Designing a minibinder against a bacterial nucleotidyl transferase domain protein

The target was a bacterial polymerase nucleotidyl transferase domain-containing protein.

Target sequence: MPMNLQKNIREFVELLLSRKVEFLLVGGYALAFHGAARFTEDIDFLVLVSPENAAKLADLIEDFGFGELGLSKEDFLDPDQVIQLGRAPHRIDLLTGISGVGWDEAWASRIEVEFDGFLIPVIGKAALEANKQATGRPQDLADLARLRKQP

Starting binder sequence: GAKNGRITRDGVTFDVDAVQAQGLTELDDLVEAIISQLATEDSEVDAELEEFISARTGRPMAILYLTVDDHEYRFLIDRSDGLQILEILRRKL

Predicted structure:
């Protein structure tokens, strides 16, 4: 488990929280918070699809210095969107949906984790397991196996 | 259908780090490398490239608008110091 977020990612998380964007930390960082860490360079956020959240995200992306692709709130209203931002090794992924679990279920079962001075909403263990099972690629099944070994 | 998004970079069809590691210096070569990773010989491909200077940073940039079969992509490319892919949008049509 990394002790601190990378500076660029930390600034992004600060904006997500201060602007009250509705999001959940998912993917490799979420695995780490559940004790099933593996090497990961990117940070993944599932974001709520709603007009208010989409507007916040569009403004945040502009203010953070991204969005020269012409990102708009319409992009965040599309439930099949994957947006990758930044340079290796620390890209930020924004997802409007994930396999196997919907927003309401993921949000209801979330955990709140104090990390690097923030209180971060993280996908719960069972929802993350459902996501990995439904996605089903070799890496996802490996992640699932490690996750199931945790309490 | 709703296609739930991928959680990790390993789950996307494009490996941006592998393309970046090639160290390509010509924009056309980078575009070809991107298409090569996303398309098969049977794929329907439509590509449009727009070069510009970023008003925000003053850097020379390009956007690749790419459709491969049932997916639409936009790639933001920084041309300042070699070629570097900075932003990617991918969606199913």
């Amino acid at each position: 488990m990394p002790m601190n977020l990378q500076k660029n990612i930390r600034e992004f998380v600060e904006l997500l929280l201060s602007r009250k964007v509705e999001f959940l930390l998912v993917g490799g960082y979420a695995l780490a918070f559940h004790g099933a860490a593996r090497f990961t360079e990117d940070i993944d956020f599932l974001v709520l699809v709603s007009p208010e959240n989409a507007a916040k995200l569009a403004d945040l992306i502009e203010d953070f210095g991204f969005g020269e692709l012409g990102l708009s709130k319409e992009d965040f209203l599309d439930p099949d969107q994957v947006i990758q931002l930044g340079r290796a090794p620390h890209r930020i992924d924004l997802l409007t949906g994930i396999s196997g679990v919907g927003w309401d279920e993921a949000w209801a079962s979330r955990i709140e984790v104090e990390f690097d001075g923030f209180l971060i909403p993280v996908i719960g263990k069972a929802a993350l397991e459902a996501n990995k099972q439904a996605t089903g690629r070799p890496q996802d099944l490996a992640d699932l196996a490690r996750l199931r070994k945790q309490p | 259908g709703a296609k739930n998004g991928r959680i990790t970079r390993d789950g996307v069809t494009f490996d941006v780090d592998a393309v970046q590691a090639q160290g390509l210096t010509e924009l056309d070569d980078l575009v070809e490398a991107i298409i090569s990773q996303l398309a098969t010989e049977d794929s329907e491909v439509d590509a449009e490239l727009e070069e510009f200077i970023s008003a925000r940073t003053g850097r020379p940039m390009a956007i690749l608008y790419l459709t491969v079969d049932d997916h639409e992509y936009r790639f933001l490319i920084d041309r300042s110091d070699g070629l570097q892919i900075l932003e990617i949008l991918r969606r199913k049509l």

Every structure and outcome here was computed, and none was measured in a laboratory.

The first design carried Asn4His, at a binder loop position with no steady contact with the target. Predicted binding worsened relative to the start, which remained the running best. The variant could not be placed reliably on the target, so no contacts explained the loss.

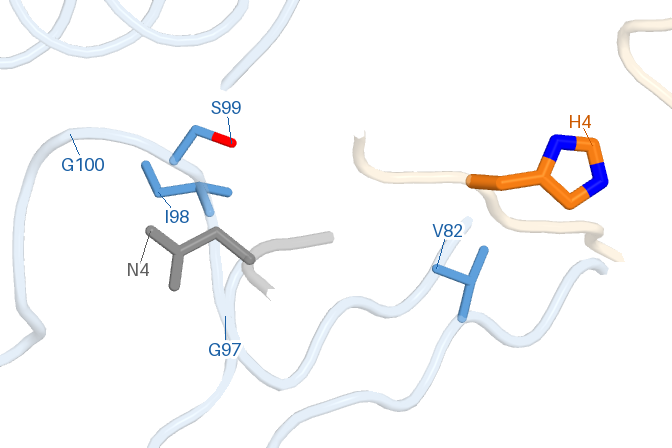
Asn4His overlaid on the earlier pose near target Val82 and Gly97 to Gly100, with the old side chain gray, the new one orange and target residues blue. Throughout, dashed lines are the polar contacts of just the one model drawn; some don't hold up in repeat predictions, and the text doesn't count them.

The next design paired Gly1Ala with Ile88Arg. Binder Gly1 had no regular partner, while Ile88, in a strand, made a backbone-to-backbone hydrogen bond with target Gln84. The pair was predicted to make a looser binder than the running best and was dropped. No dependable pose emerged. Arginine may have disturbed the strand pairing, but neither edit was tested alone.

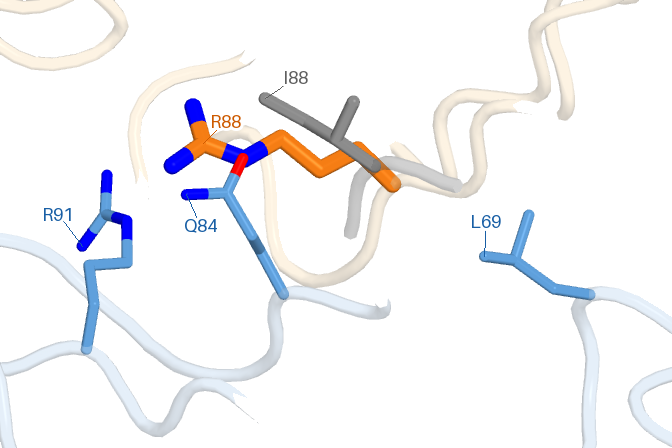
Ile88Arg with target Leu69, Gln84 and Arg91.

Lys3Asp reversed a charge in the binder's first strand, where the lysine had no consistent target contact. In the model, it appeared to improve binding, and it was carried forward. The pose shifted, and Asp3 brushed target Thr40, Asp42, Asp44, Asp93, Lys132, Arg137 and Gln139. A negative charge may have suited Lys132 and Arg137, although the nearby aspartates made that explanation uncertain.

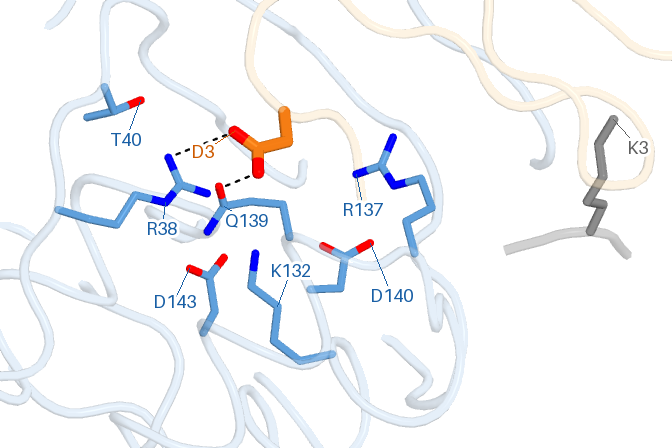
Lys3Asp, with the old binder overlaid on the new pose, near target Arg38, Thr40, Lys132, Arg137 and Gln139.

Asp3Trp replaced that aspartate, with its light polar contacts, by a large aromatic residue. Per the model, it probably lowered affinity sharply, so Asp3 stayed. The binder's placement became uncertain. A bulky, uncharged ring plausibly fitted poorly among so many charged groups.

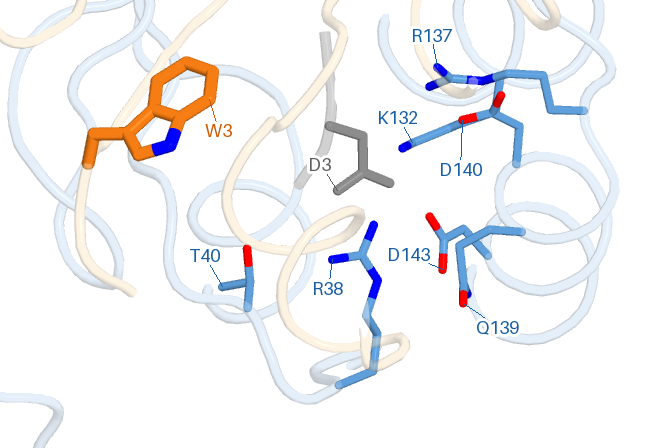
Asp3Trp overlaid on the earlier pose near target Arg38, Thr40, Lys132, Arg137 and Gln139.

Ile88Leu altered a binder residue that now rested against target Gln84 as well as bonding to its backbone. Binding was expected to decrease greatly relative to the running best, and Ile88 was retained. No reliable complex was found. Isoleucine branches at the beta carbon, next to the backbone, which favors an extended strand. Leucine branches farther out and may have supported the pairing less well.

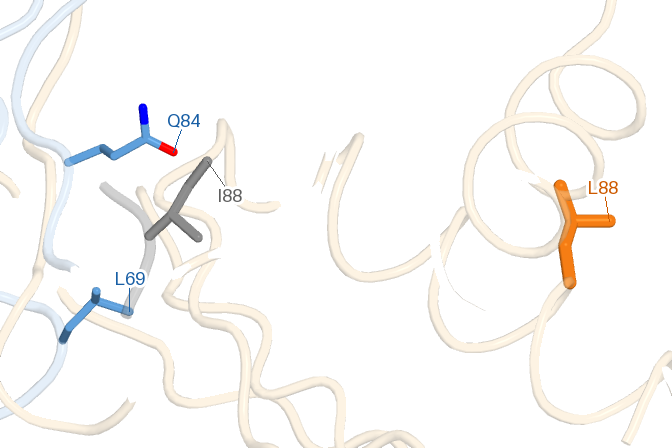
Ile88Leu overlaid on the earlier pose with target Leu69 and Gln84.

Glu87Ala shortened the neighboring binder residue, which lay against target Phe66, Leu69 and Leu85 and hydrogen-bonded to the backbone of Gly67. Predicted binding improved, and this design became the running best. Ala87 kept those hydrophobic contacts without the hydrogen bond, and binder Phe52 gained contact with target Glu68. Burying a charge is costly, so this greasy patch probably preferred a methyl group.

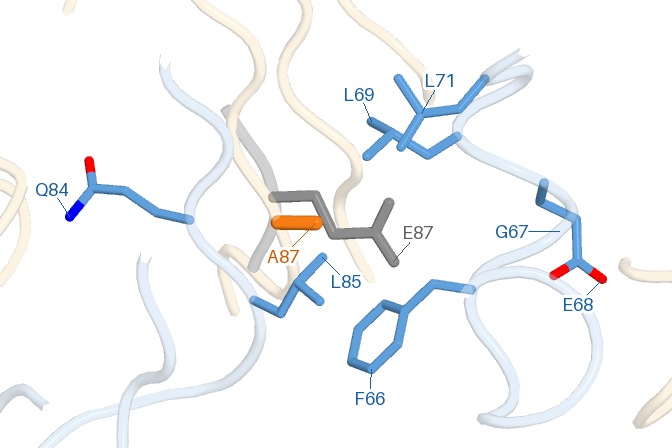
Glu87Ala with target Phe66, Gly67, Glu68, Leu69 and Leu85.

Arg90Gly removed a side chain farther along the same strand, where the arginine touched target Val82 and shared a backbone hydrogen bond with it. The edit likely made a far looser binder in the model and was discarded. The variant had no trustworthy pose. Glycine's flexibility may have destabilized the strand where it met the target.

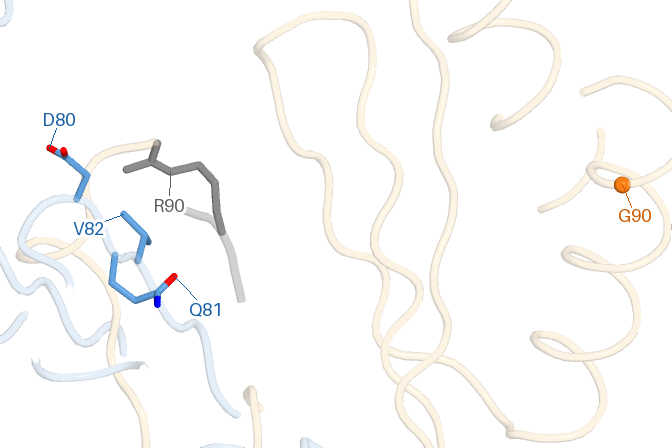
Arg90Gly overlaid on the earlier pose with target Asp80, Gln81 and Val82.

Phe52Asn replaced the binder strand residue whose ring leaned on target Glu68. It appeared to have no effect on predicted binding, and the running best kept Phe52. Asn52 found no steady partner, binder Ile63 lost contact with target Leu69, and binder Asp3 no longer sat near target Asp140. Lost packing and relieved repulsion may have offset each other.

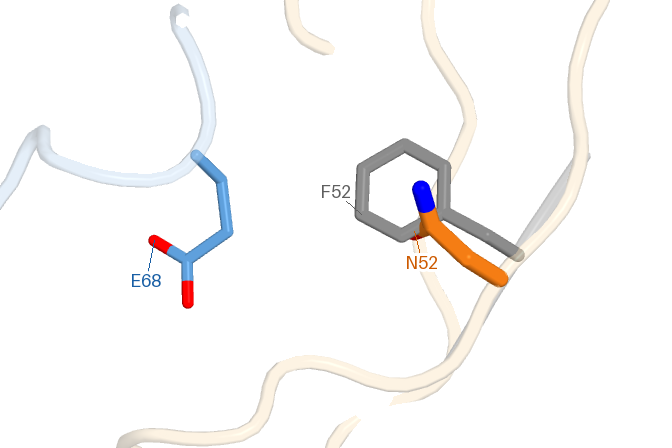
Phe52Asn with target Glu68.

Leu86Val changed a binder strand residue whose backbone was hydrogen-bonded to that of target Gly86. Per the model, it probably boosted affinity, and it was kept. Val86 preserved the bond, while binder Ala87 lost contact with target Leu85 and binder Asp3 approached the like-charged target Asp42. These contacts did not explain the gain, but valine's preference for strands might have contributed.

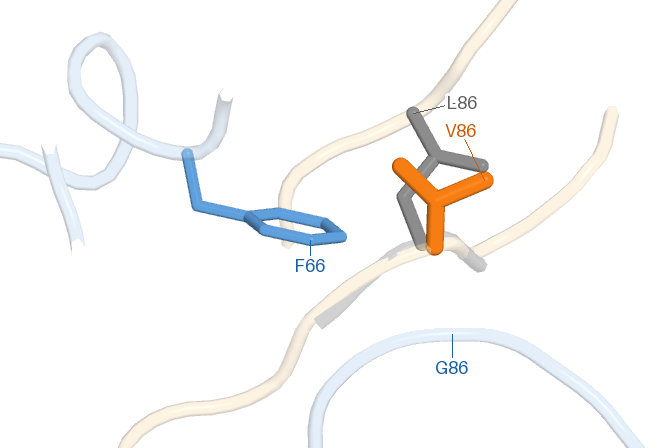
Leu86Val with target Phe66 and Gly86.

Ile63Arg put a long, charged side chain where a binder strand pressed on target Leu69. Binding was expected to stay level with the running best, which kept Ile63. Arg63 traded that packing for a hydrogen bond to the backbone of target Glu68. Binder Thr8 and Arg9 also lost their contacts with target Arg137 and Asp80, respectively. The new bond may have balanced the losses.

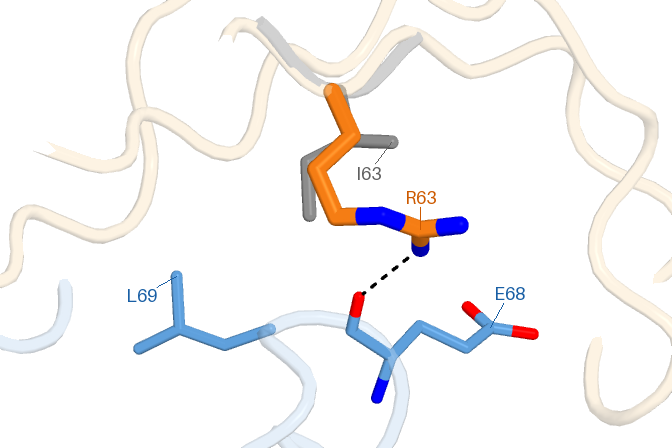
Ile63Arg with target Glu68 and Leu69.

Arg9Val replaced an arginine in the binder's second strand that touched target Asp80 and formed a salt bridge with it. Modelled binding improved, and Val9 joined the running best. Valine made no steady target contact, binder Thr8 left target Arg137, and binder Asp3 was no longer close to target Asp42. Reduced repulsion or a steadier strand may have outweighed the salt bridge, a bond often worth little when exposed to water.

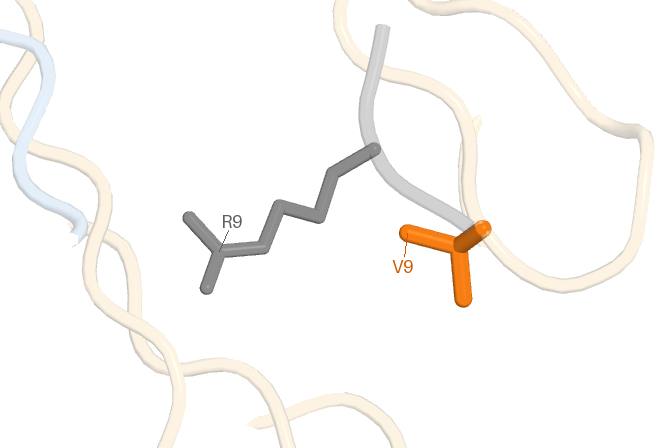
Arg9Val, with the old binder overlaid on the new pose and no target residue close enough to draw.

Val16Gln lengthened a binder helix residue that only grazed target Gln84 and Arg91. It was predicted to make a looser binder than the running best, so Val16 stayed. Gln16 also reached target Gly86 and Arg87, though all its contacts were faint, and binder Ile88 lost its packing against target Gln84. The longer polar side chain may have crowded the site without gaining a hydrogen bond.

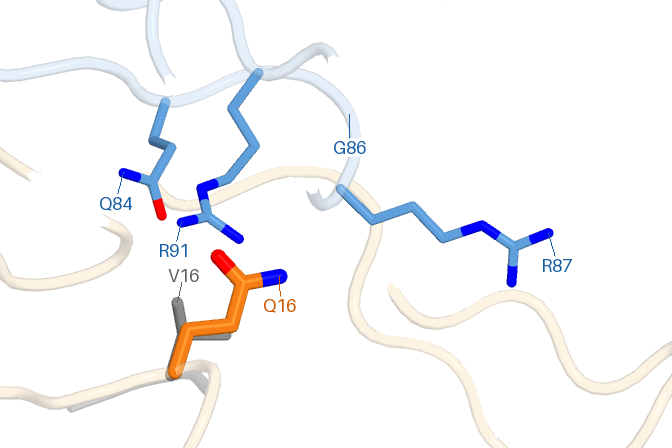
Val16Gln with target Gln84, Gly86, Arg87 and Arg91.

Arg59Asn and Arg90Ala came together. Binder Arg59 had no stable target contact at this stage, while Arg90 paired with the backbone of target Val82. The edits appeared to improve predicted binding greatly, and both were carried forward. Asn59 likewise had no steady partner, and Ala90 kept the backbone bond. Binder Val9 and Val86 gained packing against target Val82 and Arg87, respectively, although binder Asp10 neared the like-charged target Asp80.

Neither edit could be credited alone. Still, position 90 evidently did not require arginine in this design, which suggested that glycine's earlier problem had been flexibility.

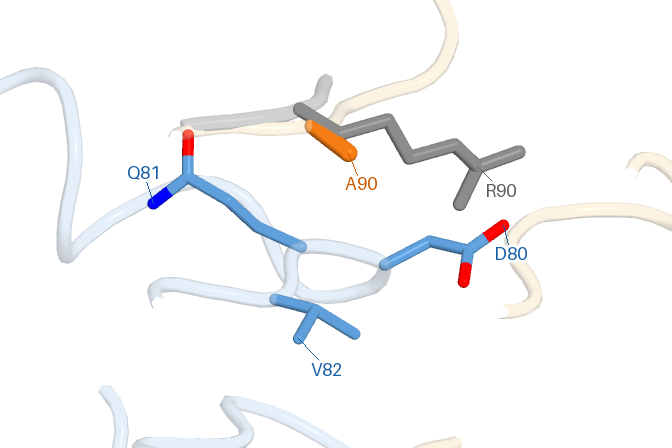
Arg90Ala with target Asp80, Gln81 and Val82.

Ile88Val trimmed the binder residue that met target Gln84 through both packing and a backbone bond. Binding was expected to stay level with the running best, and Ile88 remained. Val88 kept the bond but lost the packing, and binder Asp10 was no longer near target Asp80. Since valine was tolerated where leucine had not been, beta branching probably mattered more than size.

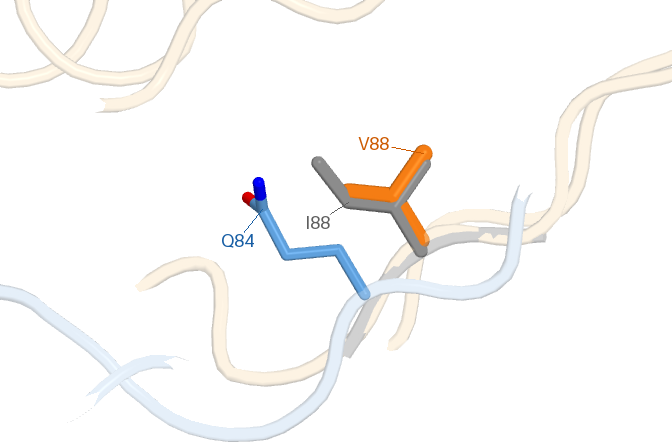
Ile88Val with target Gln84.

Arg79Met removed a charge from a binder loop position with no lasting target contact. Per the model, it probably did not alter affinity, and it was not adopted. Met79 did not engage the target either, consistent with a position outside the interface.

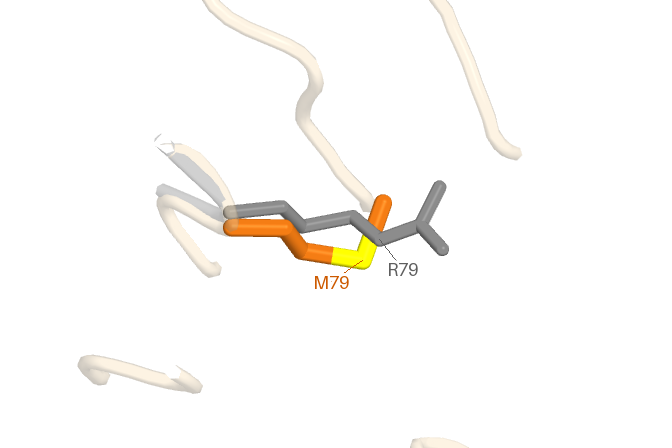
Arg79Met, with no target residue close enough to draw.

The best design overall combined Lys3Asp, Arg9Val, Arg59Asn, Leu86Val, Glu87Ala and Arg90Ala. It ranked far above the start, with a confidently predicted interface.

Final binder sequence: GADNGRITVDGVTFDVDAVQAQGLTELDDLVEAIISQLATEDSEVDAELEEFISARTGNPMAILYLTVDDHEYRFLIDRSDGLQIVAILARKL

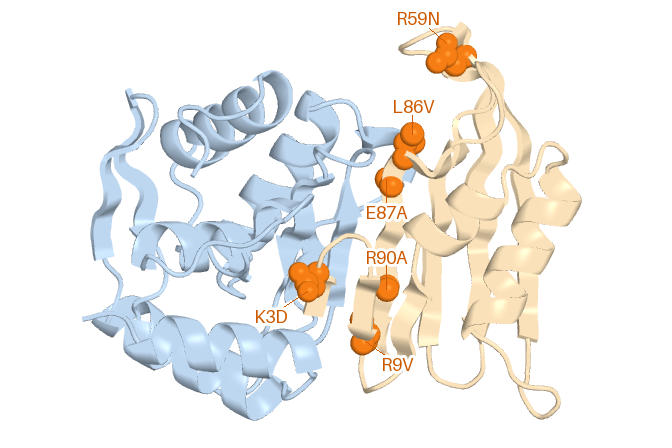
The final complex, with the target pale blue, the binder pale orange and side chains that differ from the start as orange spheres.

Above all, the predictions favored a binder strand whose positions 86, 88 and 90 paired with the backbone of target Gly86, Gln84 and Val82. The preferred side chains were valine at 86, isoleucine or valine at 88 and, alongside Asn59, alanine at 90. Between them, a small nonpolar residue at 87 suited target Phe66 and Leu69, while binder Leu89 lay against target Leu71, Asp75, Gln81 and Ile83. Elsewhere, the predictions favored aspartate at 3, which ended in a salt bridge with target Arg38, and valine at 9 and 16.

Other contacts in the final model went untested. Binder Asn4 hydrogen-bonded to the target from Phe39 to Asp42, binder Asp17 formed a salt bridge with target Arg91, and binder Arg74 and Arg91 did so with target Asp75. Binder positions 52, 63 and 79 each tolerated the replacement tried. The predictions argued against histidine at 4, tryptophan at 3, glutamine at 16, glutamate at 87, glycine at 90, and leucine or possibly arginine at 88.